Q: The target is human neuferricin: ARLMGWWGPRAGFRLFIPEELSRYRGGPGDPGLYLALLGRVYDVSSGRRHYEPGSHYSGFAGRDASRAFVTGDCSEAGLVDDVSDLSAAEMLTLHNWLSFYEKNYVCVGRVTGRFYGEDGLPTPALTQVEAAITRGLEANKLQLQEKQTFPPCNAEWSSARGSRLWCSQKSGGVSRDWIGVPRKLYKPGAKEPRCVCVRTTGPPSGQMPDNPPHRNRGDLDHPNLAEYTGCPPLAITCSFPL

The starting minibinder is: MDKEEFDKIVAELEKKLEELRKIADEVRVSIGDFILYANDDIIELKYKGMILSRIDKNGMFYIL

In silico complex, binder last:
Amino acid sequence: ARLMGWWGPRAGFRLFIPEELSRYRGGPGDPGLYLALLGRVYDVSSGRRHYEPGSHYSGFAGRDASRAFVTGDCSEAGLVDDVSDLSAAEMLTLHNWLSFYEKNYVCVGRVTGRFYGEDGLPTPALTQVEAAITRGLEANKLQLQEKQTFPPCNAEWSSARGSRLWCSQKSGGVSRDWIGVPRKLYKPGAKEPRCVCVRTTGPPSGQMPDNPPHRNRGDLDHPNLAEYTGCPPLAITCSFPL
Amino acid sequence: MDKEEFDKIVAELEKKLEELRKIADEVRVSIGDFILYANDDIIELKYKGMILSRIDKNGMFYIL
């Protein structure tokens, strides 16, 4: 005979089928107020004002609407669990939501379907999502390292004065003890260059402190950098009038 | 200001924001007293210093 009690009656951890989960919408007579994210079921009763009937996020209750956490499409067509076409950045957004629910709500089980089988074990779809999240985290780590070396410029436009690109000790959201000058940064595979702030003194980035003498030009001679046309090479601000 | 004029200003601001976001991560665009601002964490529309709309990096929408 098949055993139905993989989780045991006292585990406090359940395996839902989608029909069973759909009863947990927080309405009158409902057994509770749950939602699922990547197949993990969370008791969201402590956030009732957000998920109860008539509230902003009531469409998420009683289902796995993983896709809508990223897309914001809360129509019936968008309140689904198919995340197979999401980008690496979108997978990181999904990971952030999962971390939020793990921190703020109690996980009470798993729901069968896209992410978990009838045995309660991960499906290939869940394995693929986890792999995509891992790749996104590694790419994000590399991007953060690059951002510290080449902090983004700040940019502004106004109808009165046109465009301006500039660097400061805080520009691009990267606090540092140098300002730098705007440069185009060309990266392999990128369609367009980005504006970055480039350090103009000291050794090239990544050079050991006890390395041979350097030309005291910071990163200005990096091969993937180009100057902005019409901008003085050492100016911390480039202006492009209307 | 009527709704049609407001919608046109916001659309132009969004277009300029999109153009500058291709090259920079922290961007401010303005027409008159309207300022549309974006960084890695938020997108925010202000009029005369008052926040009309804000969306954070998790996609949560605020009307303040």

All structures and binding effects here are computed predictions, not measurements.

What do the binder edits E26D, R28W and S30M do?

A: Loop residue E26 rests against target N154, while R28 and S30 in the first strand make backbone hydrogen bonds along target A155, W157 and S159. R28 also forms a salt bridge with target E156. The design outperforms the start in silico and becomes the parent for further edits. The backbone bonds persist, W28 lies against target N154, E156 and W166, and M30 against E156 and S158. Broader packing probably outweighs the lost salt bridges, though no single edit can be credited.

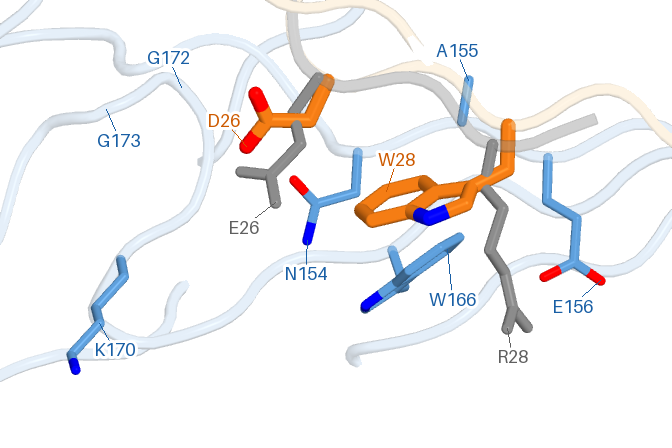
R28W and E26D near target N154, E156 and W166, with old side chains gray, new ones orange and target residues blue. Here and below, any dashes link polar atoms that lie close in one sampled model; only those that persist from model to model count as bonds in the text.

Q: What about I63L?

A: Loop residue I63 has no stable contact with the target. The design ties by the score, so the parent stays. L63 nestles among target Y51, Y57, F69, W97 and Y101, but losses elsewhere, including binder K22's hydrogen bond to target R194, may offset that.

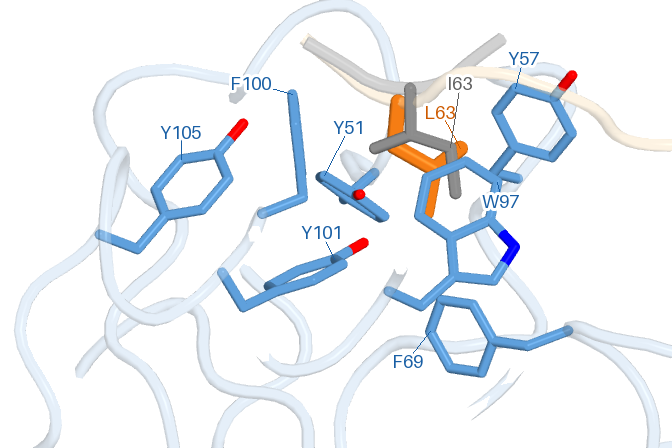
I63L with target Y51, Y57, F69, W97 and Y101.

Q: And D25G?

A: Loop residue D25 forms a salt bridge with target K147, touches P152 and bonds to the backbone of C153. The edit gives a slight predicted gain and is kept. G25 retains only the backbone bond. Glycine's flexibility may let the loop make it with less strain.

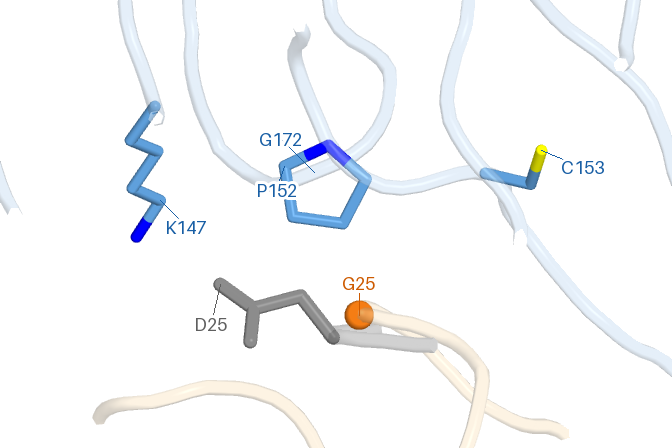
D25G beside target K147, P152 and C153.

Q: How do E18R, M30I and Y37F fare?

A: M30 touches target E156 and S158, while E18 in the helix and Y37 in the second strand make no lasting contact. This is a slightly better predicted binder and the new parent. I30 keeps methionine's contacts, and R18 and F37 gain none. Isoleucine's preference for strands may help, but the edits are not separated.

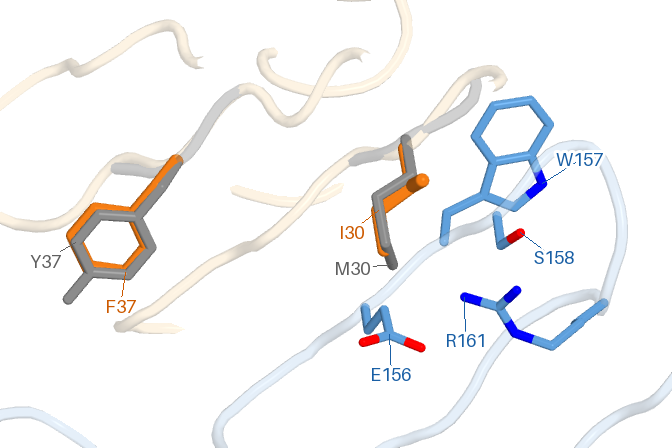
M30I and Y37F with target E156 and S158, the old binder overlaid on the new pose.

Q: What happens with M60W?

A: Loop residue M60 leans on target Y57 and W97. The prediction is essentially unchanged, and methionine stays. W60 additionally reaches target Y51, F60 and F69, so more contact with this aromatic patch is not enough in itself.

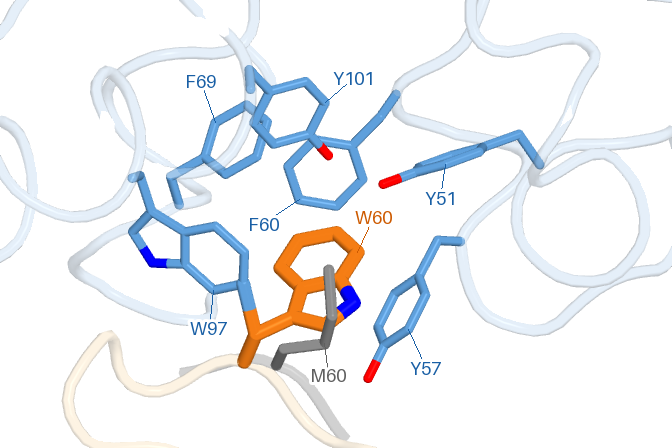
M60W among target Y51, Y57, F60, F69 and W97.

Q: What of W28R, F61E and I63N?

A: W28 lies against target N154, E156 and W166, loop residue F61 grazes target Y57, and I63 has no regular partner. The design is level with the parent in silico and is set aside. R28 keeps the backbone bonds and regains the salt bridge to target E156, but sits near the like charge of target R164. New contacts from binder N58 and G59 may compensate for the lost ring.

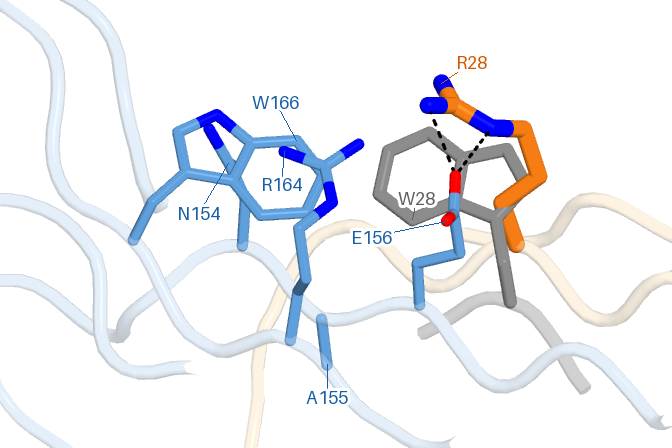
W28R near target E156, R164 and W166.

Q: And M60F?

A: The parent's M60 contacts target Y57 and W97. There is no appreciable predicted change, and the edit is dropped. Phenylalanine meets the same residues, suggesting that either hydrophobic side chain serves.

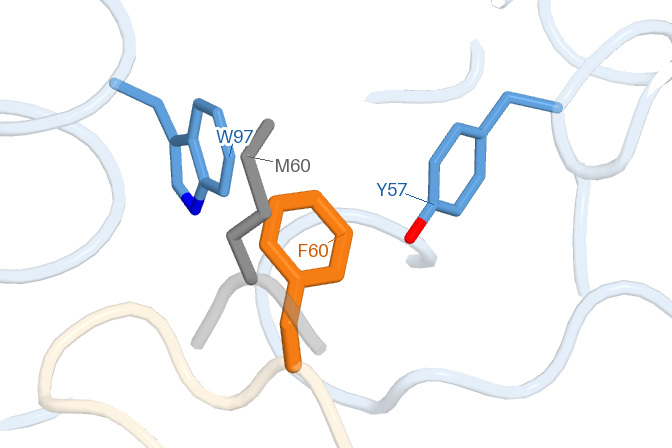
M60F beside target Y57 and W97.

Q: What do G25W, W28F and M60I do together?

A: G25 bonds to target C153, W28 covers target N154, E156 and W166, and M60 meets target Y57 and W97. The design is far inferior by the score and is discarded. W25 adds contact with target P152 and G172, F28 loses target N154, and I60 disengages. Binder D40 also loses its salt bridge to target K147. Bulk at position 25 or lost packing at 60 could be responsible.

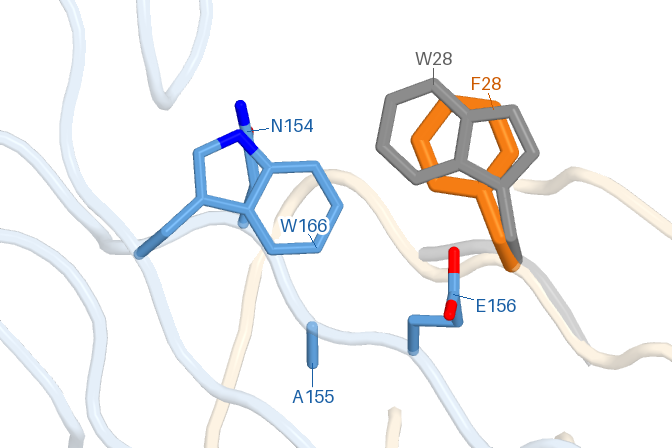
W28F with target N154, E156 and W166.

Q: How about I30D, N58L and F61V?

A: I30 touches target E156 and S158, loop residue N58 packs and hydrogen-bonds with target W97, and F61 brushes target Y57. This is a comparable predicted binder, so the parent remains. D30 keeps the backbone bonds, hydrogen-bonds to target S158 and pairs with target R161. L58 moves to target H50, F100 and Y105, and V61 to H56. Polar contacts at position 30 may substitute for hydrophobic packing.

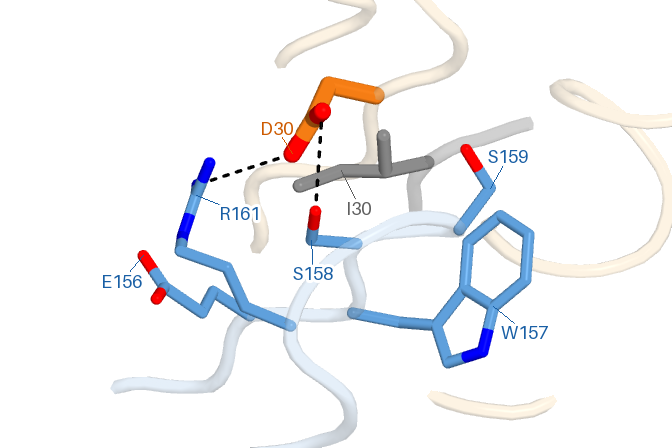
I30D near target E156, S158 and R161.

Q: What does K16F do?

A: K16, in the helix, lies against target W157. The predicted loss is large, and lysine is retained. F16 still touches W157, but binder L20 and V29 no longer do. A rigid ring probably disrupts a cluster that lysine's slender, flexible chain accommodates.

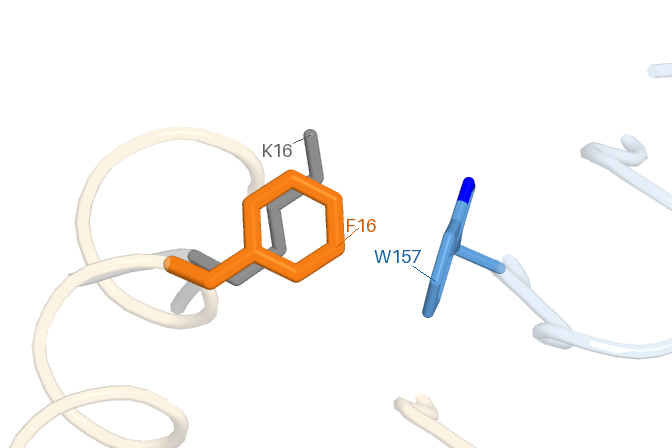
K16F beside target W157.

Q: And W28F with N58I and I63L?

A: W28 contacts target N154, E156 and W166, N58 holds target W97, and I63 has no settled contact. The design matches the parent by the score and is not adopted. F28 keeps target E156 and W166, I58 meets target F100, and L63 finds no steady partner this time. Phenylalanine thus seems tolerable at 28, which points toward G25W or M60I in the earlier combination.

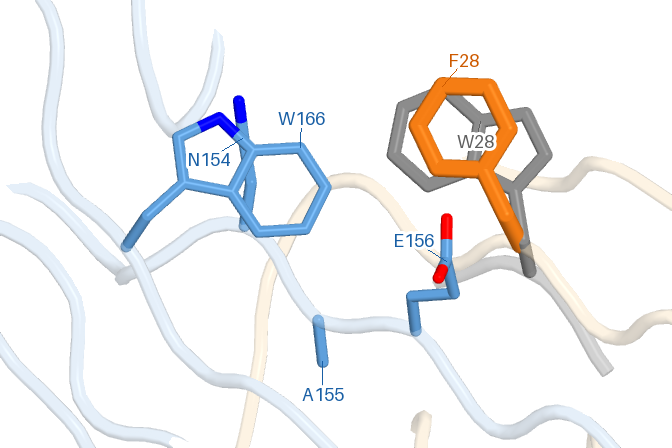
W28F alongside target N154, A155, E156 and W166.

Q: What comes of W28N, G32L and G59L?

A: W28 spans target N154, E156 and W166, while the loop glycines G32 and G59 only skim target S159 and W97, respectively. The design greatly underperforms in silico and is dropped. Its placement is too uncertain to read contacts from. Removing the ring may cost packing, and leucines may distort turns that need glycine.

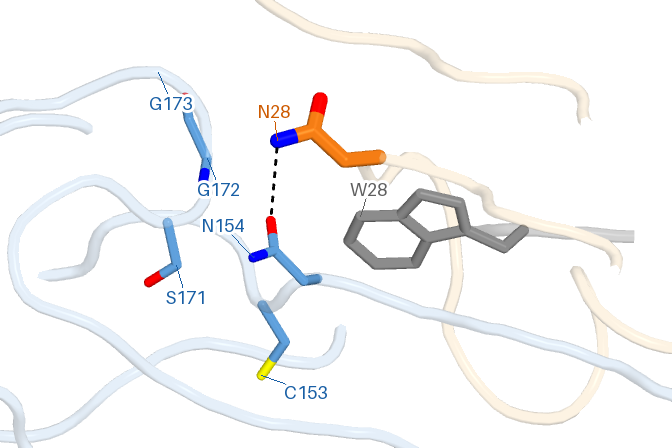
W28N with target C153, N154 and G172, the old binder superimposed on the new pose.

Q: What about I23E, V29E and K57Q?

A: I23 in the helix bonds to the backbone of target C195, V29 in the strand rests on target W157, and loop residue K57 just reaches target N96. This is a far poorer predicted binder, so the parent stands. The pose changes: E23 pairs with target R161, E29 sits by the like-charged target E156, and Q57 has no stable contact. Charging these hydrophobic positions probably undermines the original fit.

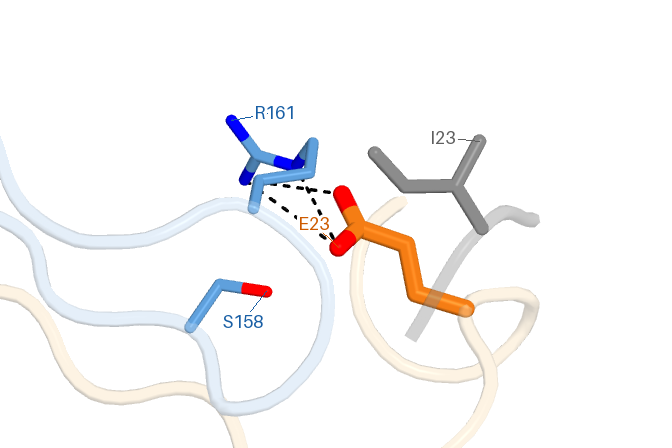
I23E with target S158 and R161, the old binder overlaid on the new pose.

Q: And G25D, D26E and I30S?

A: G25 and D26 bond to the backbone of target C153 and A155, and I30 touches target E156 and S158. Restoring these starting residues brings a predicted loss and is not kept. The binder shifts, and D25 forms salt bridges with target K147 and R194 but lacks the C153 bond. E26 and S30 keep their backbone bonds, though the packing at 30 disappears. The salt bridges apparently do not repay those losses.

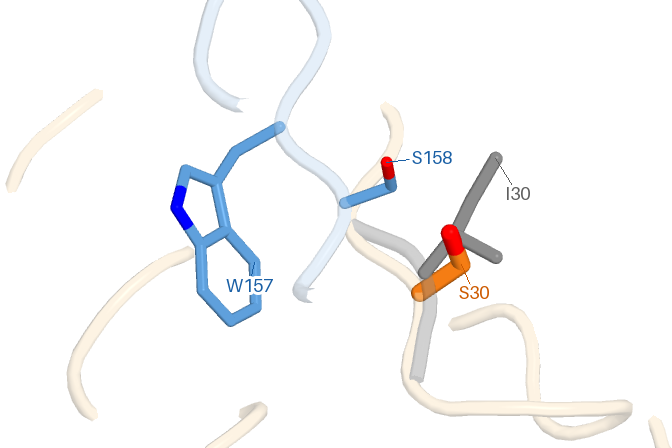
I30S with target W157 and S158, the old binder superimposed on the new pose.

Q: Which design is best overall?

A: The one carrying E18R, D25G, E26D, R28W, S30I and Y37F. It far outperforms the start in silico, with a confidently predicted interface: MDKEEFDKIVAELEKKLRELRKIAGDVWVIIGDFILFANDDIIELKYKGMILSRIDKNGMFYIL

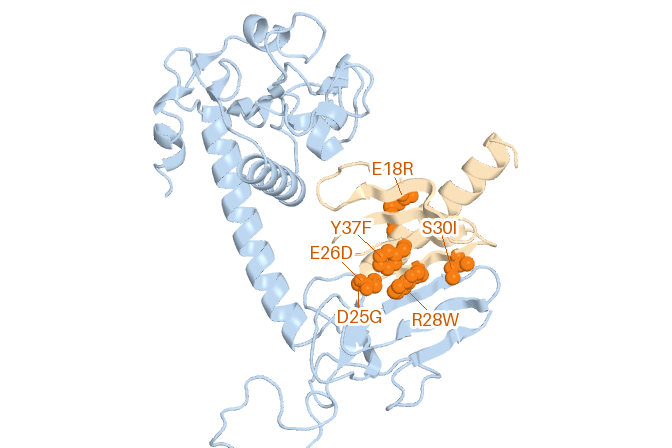
The final complex, with the target pale blue, the binder pale orange and side chains that differ from the start as orange spheres.

Q: What does this target want from a binder?

A: The predictions favor backbone pairing from binder positions 25, 26, 28 and 30 to target C153, A155, W157 and S159, with binder I23 bonded to target C195. They lean toward glycine at 25, an aromatic ring at 28 and isoleucine at 30, although arginine at 28 and aspartate at 30, each near an opposite charge, hold level in combinations. They also favor binder K16, L20, V29 and I31 gathering aliphatic chains around target W157. Binder D40 pairs with target K147, and binder N58 and M60 meet target W97, where extra packing on the aromatic patch brings no predicted gain.

The clearest edit to avoid is K16F. Combined edits also argue against negative charges at 23 and 29 and bulky replacements for the glycines at 25, 32 and 59, though their individual effects remain unresolved.